A nanobody against a SnoaL-like domain

The surface covered by this nanobody combines helix, strand and loop, with nonpolar side chains lying among charged ones. It belongs to a SnoaL-like domain-containing protein from Actinomycetes. All structures and outcomes here are computed predictions, untested by experiment.

Target: MSDVAAILTGMDRHDGARQRTERAAREHVAAFNAHDTARLLAGFTADARWATGQDVFVGTAALADVFDAGLWALDPALEVLSLVVGEDRAAAELRETLTFDGEVRTFTVAVFLDVDGDGLIRRGRVYREGSADLD

Starting nanobody: QVQLVESGGGLVQPGGSLRLSCVASGFTIRYHAMNWFRQAPGKEREFVAGVFVILGIPYYADSVKGRFTVSRDDAKNTVYLQMNSLKPEDTGVYYCKRQSSRNKADLWGQGTQVTVSS

In silico complex, binder last:
């Protein structure tokens, strides 16, 4: 194998990992938008950690509880505004809408996802803008 | 049984402050969206503010942004509403609400009266 062929083979492996990571991120958004807890949790490792604000949820059982008990009732939706994809990490800028008694409220959210070699999310961290709305 | 009990309402002059409490019994608030609503006489209940841990930060109606702060204390199973720079239009009965999951009824407290009079 020539030096050029070895370099191109290495680039193909990186593209494969990047593709896996992008699929994980996009599937996360799709499962979230379907409000499908089982589909969403299938994208996480069993011991996944999800950080938001000052809190961390550990494990898929804790995530299932918060989704089923509270989040789906707000009819949330995510729109991908931009997506940056690395080999084992994706960062998304998202428009999130929540519905409170028929009123839709919009937030801009950034999420960072660490994805393992099997395409499962092992860590997620969500950042929301403060009280200021760009809209 | 499952209930929410609000307290901390009262009579206050414009520009004053009050802190409302909502104590939850029979469930833990950590996994639920917990919201404050208010209702003036002859009007519909309107959303004021809320907190839901998975969302990371509280959310507010435009009319109260910058003046009201919602917070929670999971150890006490209590949600708070700090109301500053109160105005006569903030007068009403303030209700705590647990947003239930799809197909389940919301849980409401019985309310606490806030009166802002000049």
């Amino acid at each position: 194998m020539s030096d050029v062929a070895a370099i191109l083979t290495g680039m193909d492996r990186h593209d494969g990992a990047r593709q896996r990571t992008e699929r994980a991120a996009r599937e996360h958004v799709a499962a979230f938008n379907a409000h499908d807890t089982a589909r969403l949790l299938a994208g996480f490792t069993a011991d996944a950690r999800w950080a938001t604000g000052q809190d961390v949820f550990v494990g898929t059982a804790a995530l299932a509880d918060v989704f089923d008990a509270g989040l789906w009732a707000l009819d949330p939706a995510l729109e991908v505004l931009s997506l940056v994809v690395g080999e084992d990490r994706a960062a998304a800028e998202l428009r999130e809408t929540l519905t409170f008694d028929g009123e839709v409220r919009t937030f801009t959210v950034a999420v960072f996802l660490d994805v393992d070699g099997d395409g499962l999310i092992r860590r997620g961290r969500v950042y929301r803008e403060g009280s200021a709305d760009l809209d | 049984q499952v209930q929410l009990v609000e307290s901390g309402g009262g009579l206050v002059q414009p520009g004053g402050s009050l802190r409302l409490s909502c104590v939850a019994s029979g469930f833990t608030i950590r996994y639920h969206a917990m919201n404050w609503f208010r209702q003036a006489p002859g009007k519909e209940r309107e959303f004021v503010a809320g907190v839901f841990v998975i969302l990371g930060i509280p959310y507010y109606a435009d009319s109260v942004k910058g003046r009201f702060t919602v917070s929670r204390d999971d150890a006490k199973n209590t949600v708070y509403l700090q109301m500053n720079s109160l105005k006569p239009e903030d007068t009403g009965v303030y209700y705590c609400k647990r947003q239930s999951s799809r197909n389940k009824a919301d849980l409401w407290g019985q309310g606490t009266q806030v009166t802002v009079s000049s």

Residues are numbered sequentially along each chain, without an antibody numbering scheme. Each step makes substitutions in the nanobody and is compared with the parent sequence, the best design up to that point.

Given K97E+R102Y, the nanobody is predicted to bind far worse. Its Lys97, in CDR3, forms a salt bridge with target Asp101, while its Arg102 only grazes target His35. The variant has no reliable pose. Glutamate facing aspartate is a plausible cause, although the two substitutions are not tested separately.

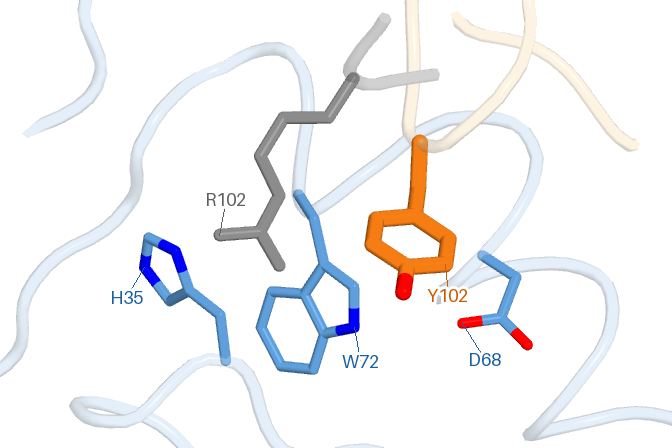
R102Y overlaid on the parent's pose near target His35, Asp68 and Trp72, with the old side chain gray, the new one orange and target residues blue. Each close-up shows one of several predicted models, with close polar atoms joined by dashes; some don't hold up in repeat predictions, and the text doesn't count them.

Predicted affinity for L55I+S100P stays about the same. Like the leucine before it, Ile55 in CDR2 rests against target Leu98 and Arg128 and hydrogen-bonds to the latter through its backbone. Pro100 in CDR3 remains marginal to the interface. The parent is kept.

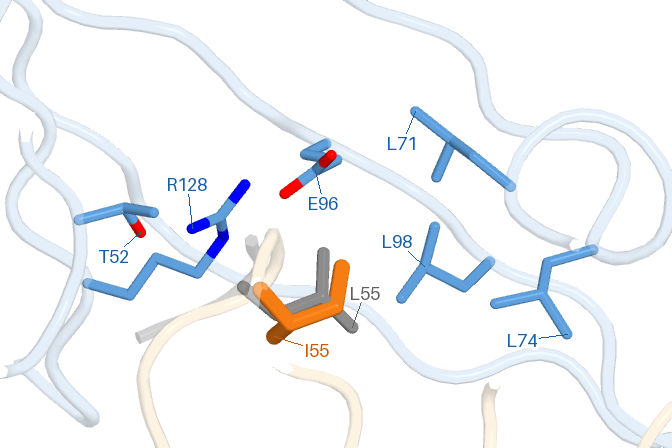
L55I beside target Thr52, Leu98 and Arg128.

In the prediction, F52A+I54F performs far worse than the parent. These CDR2 positions cover a nonpolar patch: Phe52 meets target Val66, Gly70, Leu71 and Leu74, and Ile54 meets target Phe57, Val66 and Leu71. Alanine may leave a hollow, or the new ring may crowd its neighbors, but no dependable pose emerges to settle the question.

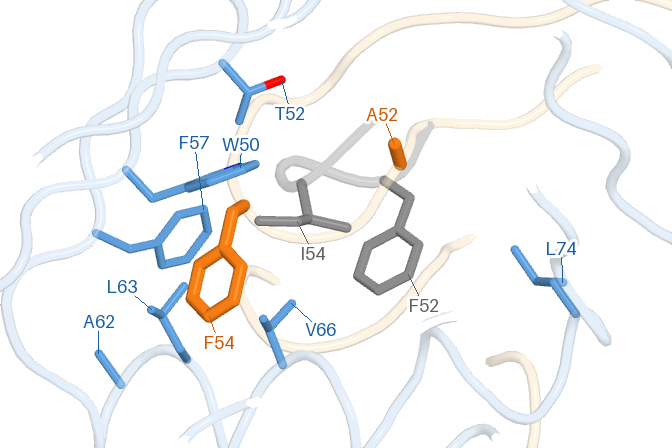
F52A+I54F overlaid on the parent's pose near target Phe57, Val66 and Leu74.

The Y59G+Q99R variant is expected to bind less tightly than the parent. Tyr59 in CDR2 lies against target Phe100 and Phe107, and Gln99 in CDR3 against target Leu74. The variant's placement is uncertain, but stripping away a ring and putting a charge beside leucine could each be costly.

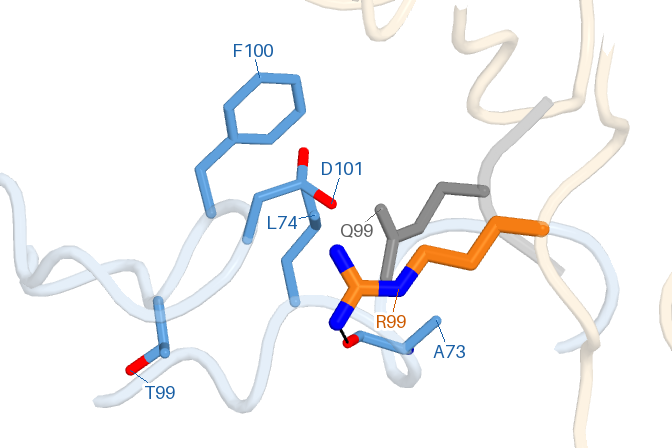
Q99R near target Leu74, Phe100 and Asp101.

L55R+D106Y seems to hurt predicted binding badly. Replacing Asp106 in CDR3 removes a negative charge near target Asp101, but replacing Leu55 brings a positive one to a site that touches target Leu98 and Arg128. Repulsion there is possible, though the model cannot place this variant with confidence.

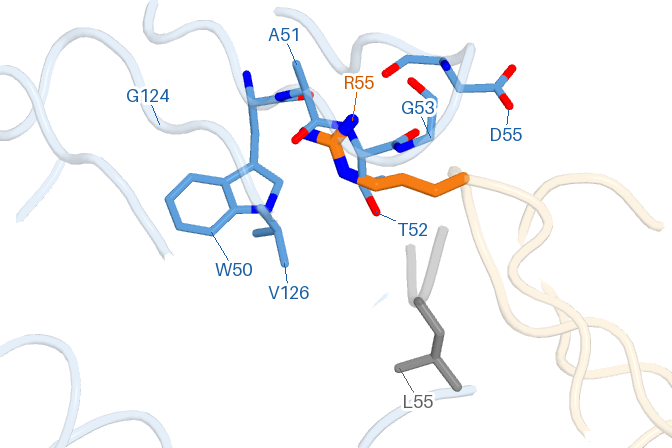
L55R overlaid on the parent's pose near target Trp50, Thr52 and Asp55.

By the model's reckoning, G56D is a stronger binder, and it becomes the parent sequence. Gly56 in CDR2 made a backbone hydrogen bond to target Thr52, whereas Asp56 has no lasting contact. The pose shifts, however: nanobody Asn35 now hydrogen-bonds to target Asp101 and nanobody Ala33 reaches target Phe100, while some other contacts lapse. The benefit is probably indirect, perhaps because replacing a flexible glycine changes the loop's preferred shape.

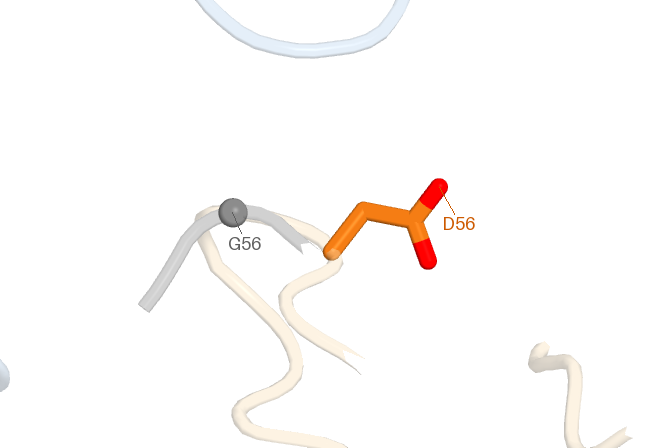
G56D with the earlier nanobody overlaid on the variant's pose, and no target residue near enough to draw.

With I54V+Y59M, the nanobody is predicted to bind better, and both substitutions are carried forward. In CDR2, Val54 keeps isoleucine's contacts with target Phe57 and Val66. Met59 retains tyrosine's contacts with target Phe100 and Arg105 and adds Glu103 and Val104. Framework Phe37 and Phe47 also settle against this region. Flexible methionine may follow the target strand better than a rigid ring, but its share of the gain is not isolated.

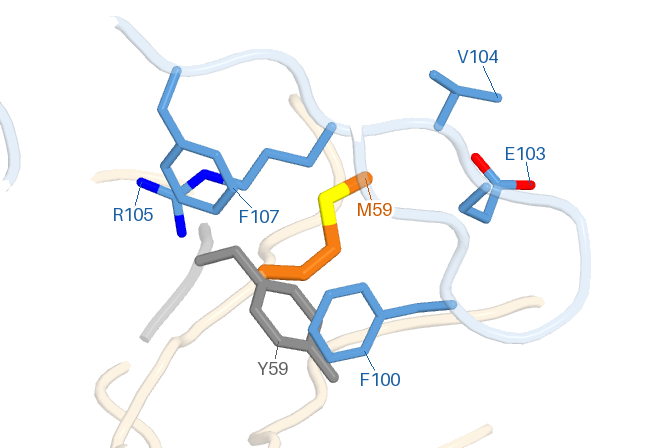
Y59M beside target Phe100, Glu103, Val104 and Arg105.

Predicted affinity for R30P+N35Y goes down. In CDR1, position 30 loses a faint contact with target Phe57. Tyr35 trades asparagine's hydrogen bond for one to the backbone of target Asp101 and leans on target Phe100. Nanobody Phe37 and Phe47 lose their contacts, suggesting that the ring disturbs the local fit, although proline may also contribute.

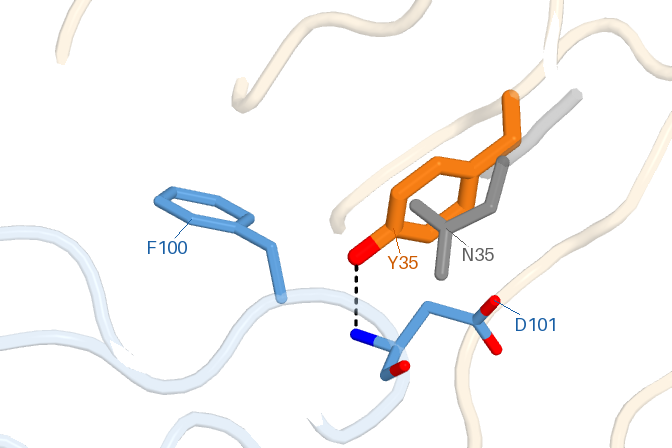
N35Y beside target Phe100 and Asp101.

The modelled F52L+L55R variant performs far worse than the parent. Leu52 keeps target Leu74 and Phe100 but no longer reaches Gly70 or Leu71. Arg55 gives up leucine's contacts with target Thr52, Phe57 and Val66, forming a salt bridge with target Glu96 while lying near the like-charged Arg128. The bridge apparently cannot offset the lost packing and possible repulsion.

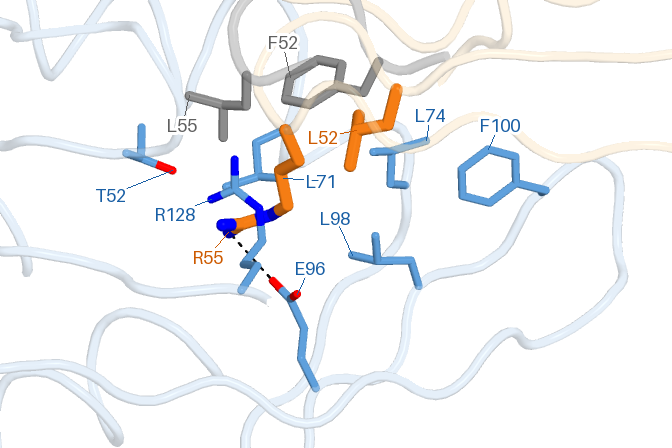
F52L+L55R near target Leu71, Leu74, Glu96 and Arg128.

The F52Y variant is expected to bind about as well as the parent, which is kept. Tyr52 loses contact with target Gly70 but still covers Leu71, Leu74 and Phe100. The ring appears to do the same work with or without a hydroxyl.

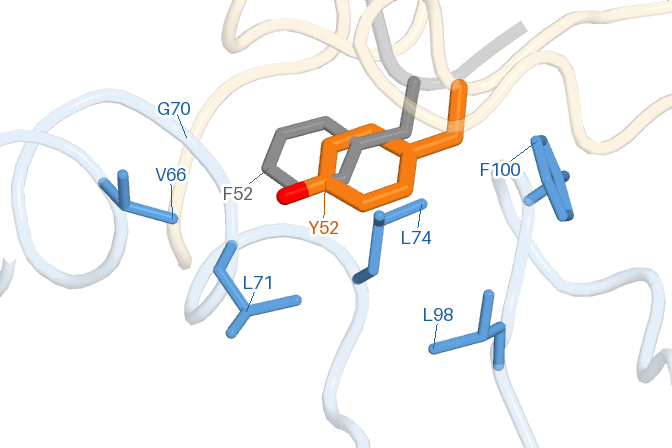
F52Y beside target Leu71, Leu74 and Phe100.

N35S seems to hurt predicted binding greatly. Ser35 still hydrogen-bonds to target Asp101, so that bond alone cannot explain the preference for asparagine. Nanobody Phe47 loses target Glu103, Ile57 loses target Leu98, and Lys97 no longer packs against target Asp101. Asparagine's particular reach may hold the surrounding interface in register.

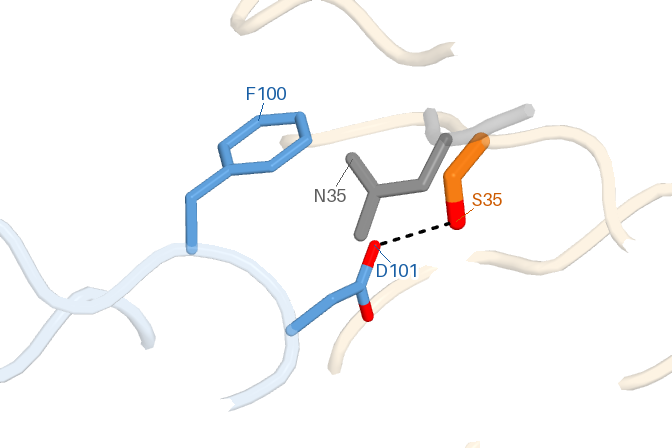
N35S beside target Phe100 and Asp101.

The model rates N35I+S101D a much weaker binder than the parent. Ile35 touches target Phe100 but cannot hydrogen-bond to target Asp101, and in CDR3 the new aspartate loses serine's slight contact with target Ala73. Nanobody Pro58 also loses its backbone hydrogen bond to target Arg105. Position 35 is the likelier cause, given its sensitivity to serine alone.

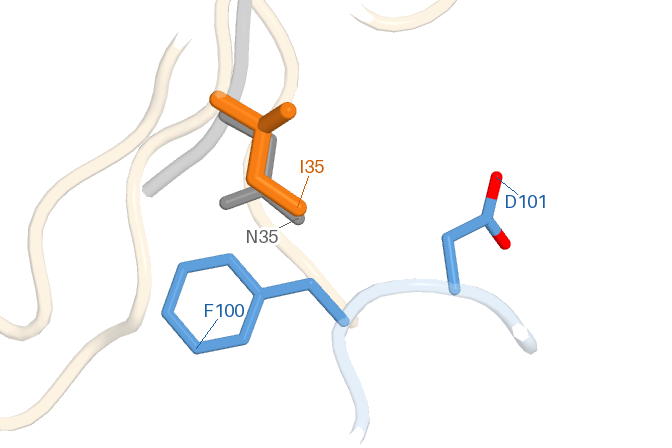
N35I beside target Phe100 and Asp101.

Given Y31L+F52Y, the nanobody is predicted to bind better, and this variant becomes the parent. Leu31 in CDR1 keeps tyrosine's contacts with target Asp65, Val66 and Ala69 and adds a hydrogen bond between its backbone and that of target Gly70. Tyr52 again covers target Leu71, Leu74 and Phe100. Since F52Y alone was neutral, the gain probably comes from Leu31 or from the pairing; the smaller side chain may let the loop approach the helix more closely.

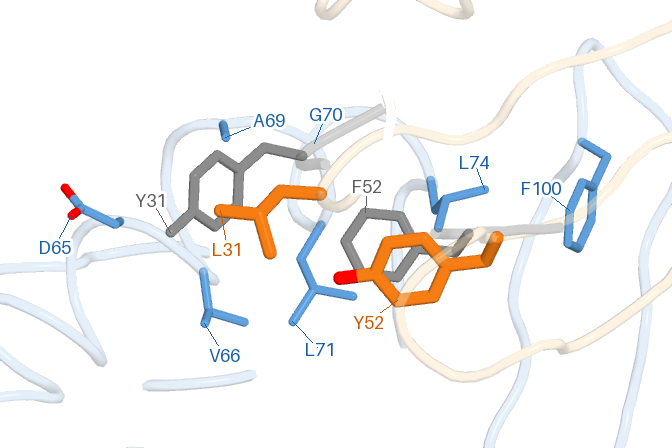
Y31L+F52Y near target Val66, Ala69, Gly70 and Leu74.

Predicted affinity for A33W+S101A falls sharply. Trp33 in CDR1 keeps alanine's contacts with target Leu74 and Phe100 and adds a hydrogen bond to target Asp101, while nanobody position 101 remains peripheral. Yet the Leu31 backbone bond disappears, as do the contacts of nanobody Phe47. The bulky indole may wedge the surfaces apart.

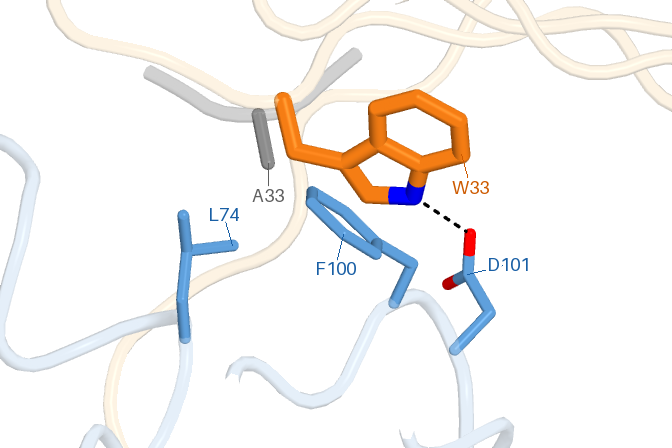
A33W beside target Leu74, Phe100 and Asp101.

In the prediction, H32Y+V54L performs on par with the parent, which is kept. Tyr32 in CDR1 firms up a light contact with target Ala69 and Gly70, and Leu54 does the same with target Phe57. The contacts do not explain why this extra packing brings no gain.

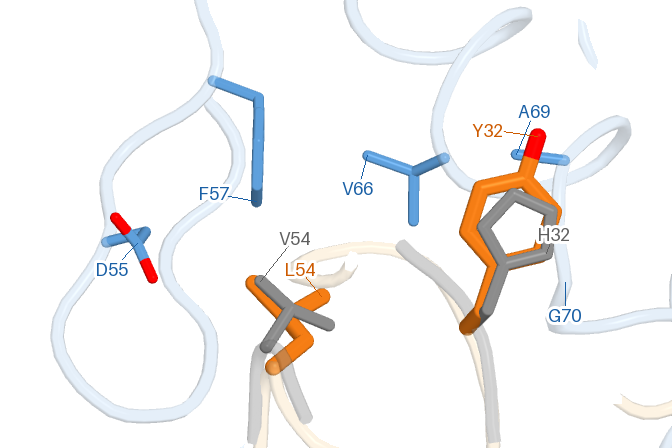
H32Y+V54L near target Phe57, Ala69 and Gly70.

The R30V+L31V variant is expected to bind much less tightly. In the present parent, Arg30 forms a salt bridge with target Asp55, which valine cannot replace, and framework Asp74 ends up near that same negative charge. Val31 gains target Phe57 but loses Asp65 and the backbone bond to Gly70. Either substitution could account for the decline.

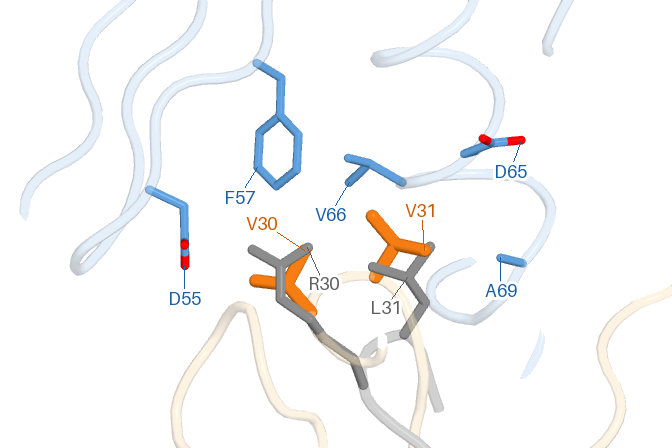
R30V+L31V near target Asp55, Phe57, Asp65 and Val66.

Y52F+K97R seems to hurt predicted binding severely. Phe52 loses contact with target Leu71. Arg97 preserves the salt bridge to target Asp101, but nanobody Asn35 and Gln99 lose their hydrogen bonds to that residue. Because phenylalanine and tyrosine were interchangeable at position 52 in an earlier parent, suspicion falls on arginine's larger head group disrupting this polar cluster.

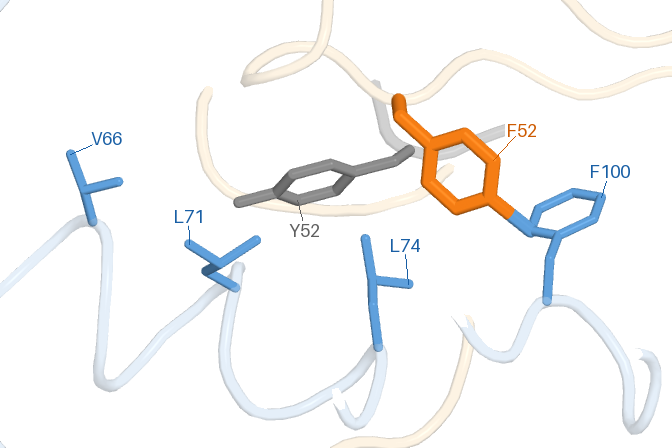
Y52F beside target Val66, Leu71, Leu74 and Phe100.

The best design overall carries Y31L+F52Y+I54V+G56D+Y59M. It is predicted to bind far better than the starting nanobody, and its interface is modelled with confidence.

Final nanobody: QVQLVESGGGLVQPGGSLRLSCVASGFTIRLHAMNWFRQAPGKEREFVAGVYVVLDIPMYADSVKGRFTVSRDDAKNTVYLQMNSLKPEDTGVYYCKRQSSRNKADLWGQGTQVTVSS

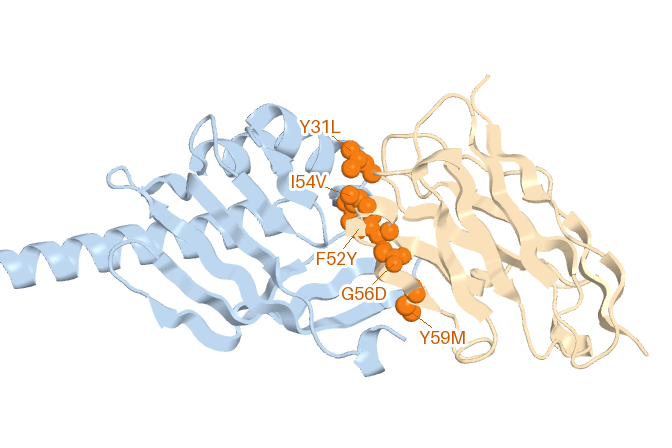
The final complex, with the target pale blue, the nanobody pale orange and the side chains that differ from the start as orange spheres.

The predictions favor a binder that covers the target's nonpolar patch while closely fitting the polar site beside it. Target Leu71, Leu74 and Phe100 suit an aromatic ring at nanobody position 52, with a small alanine at 33. Target Asp101 is best served by Asn35, Lys97 and Gln99, and even replacements that keep a hydrogen bond or salt bridge there can fare poorly.

Around this center, the predictions favor nanobody Leu31 against the helix at target Asp65 to Ala69, Arg30 opposite target Asp55, and Met59 along target Glu103 to Arg105. In CDR2 they favor aliphatic side chains at 54 and 55, and aspartate over glycine at 56 despite its lack of direct contact. They argue against bulk at 33, any of the tested replacements for Asn35, arginine at 55, and glutamate or arginine at 97, although most of these warnings come from paired substitutions.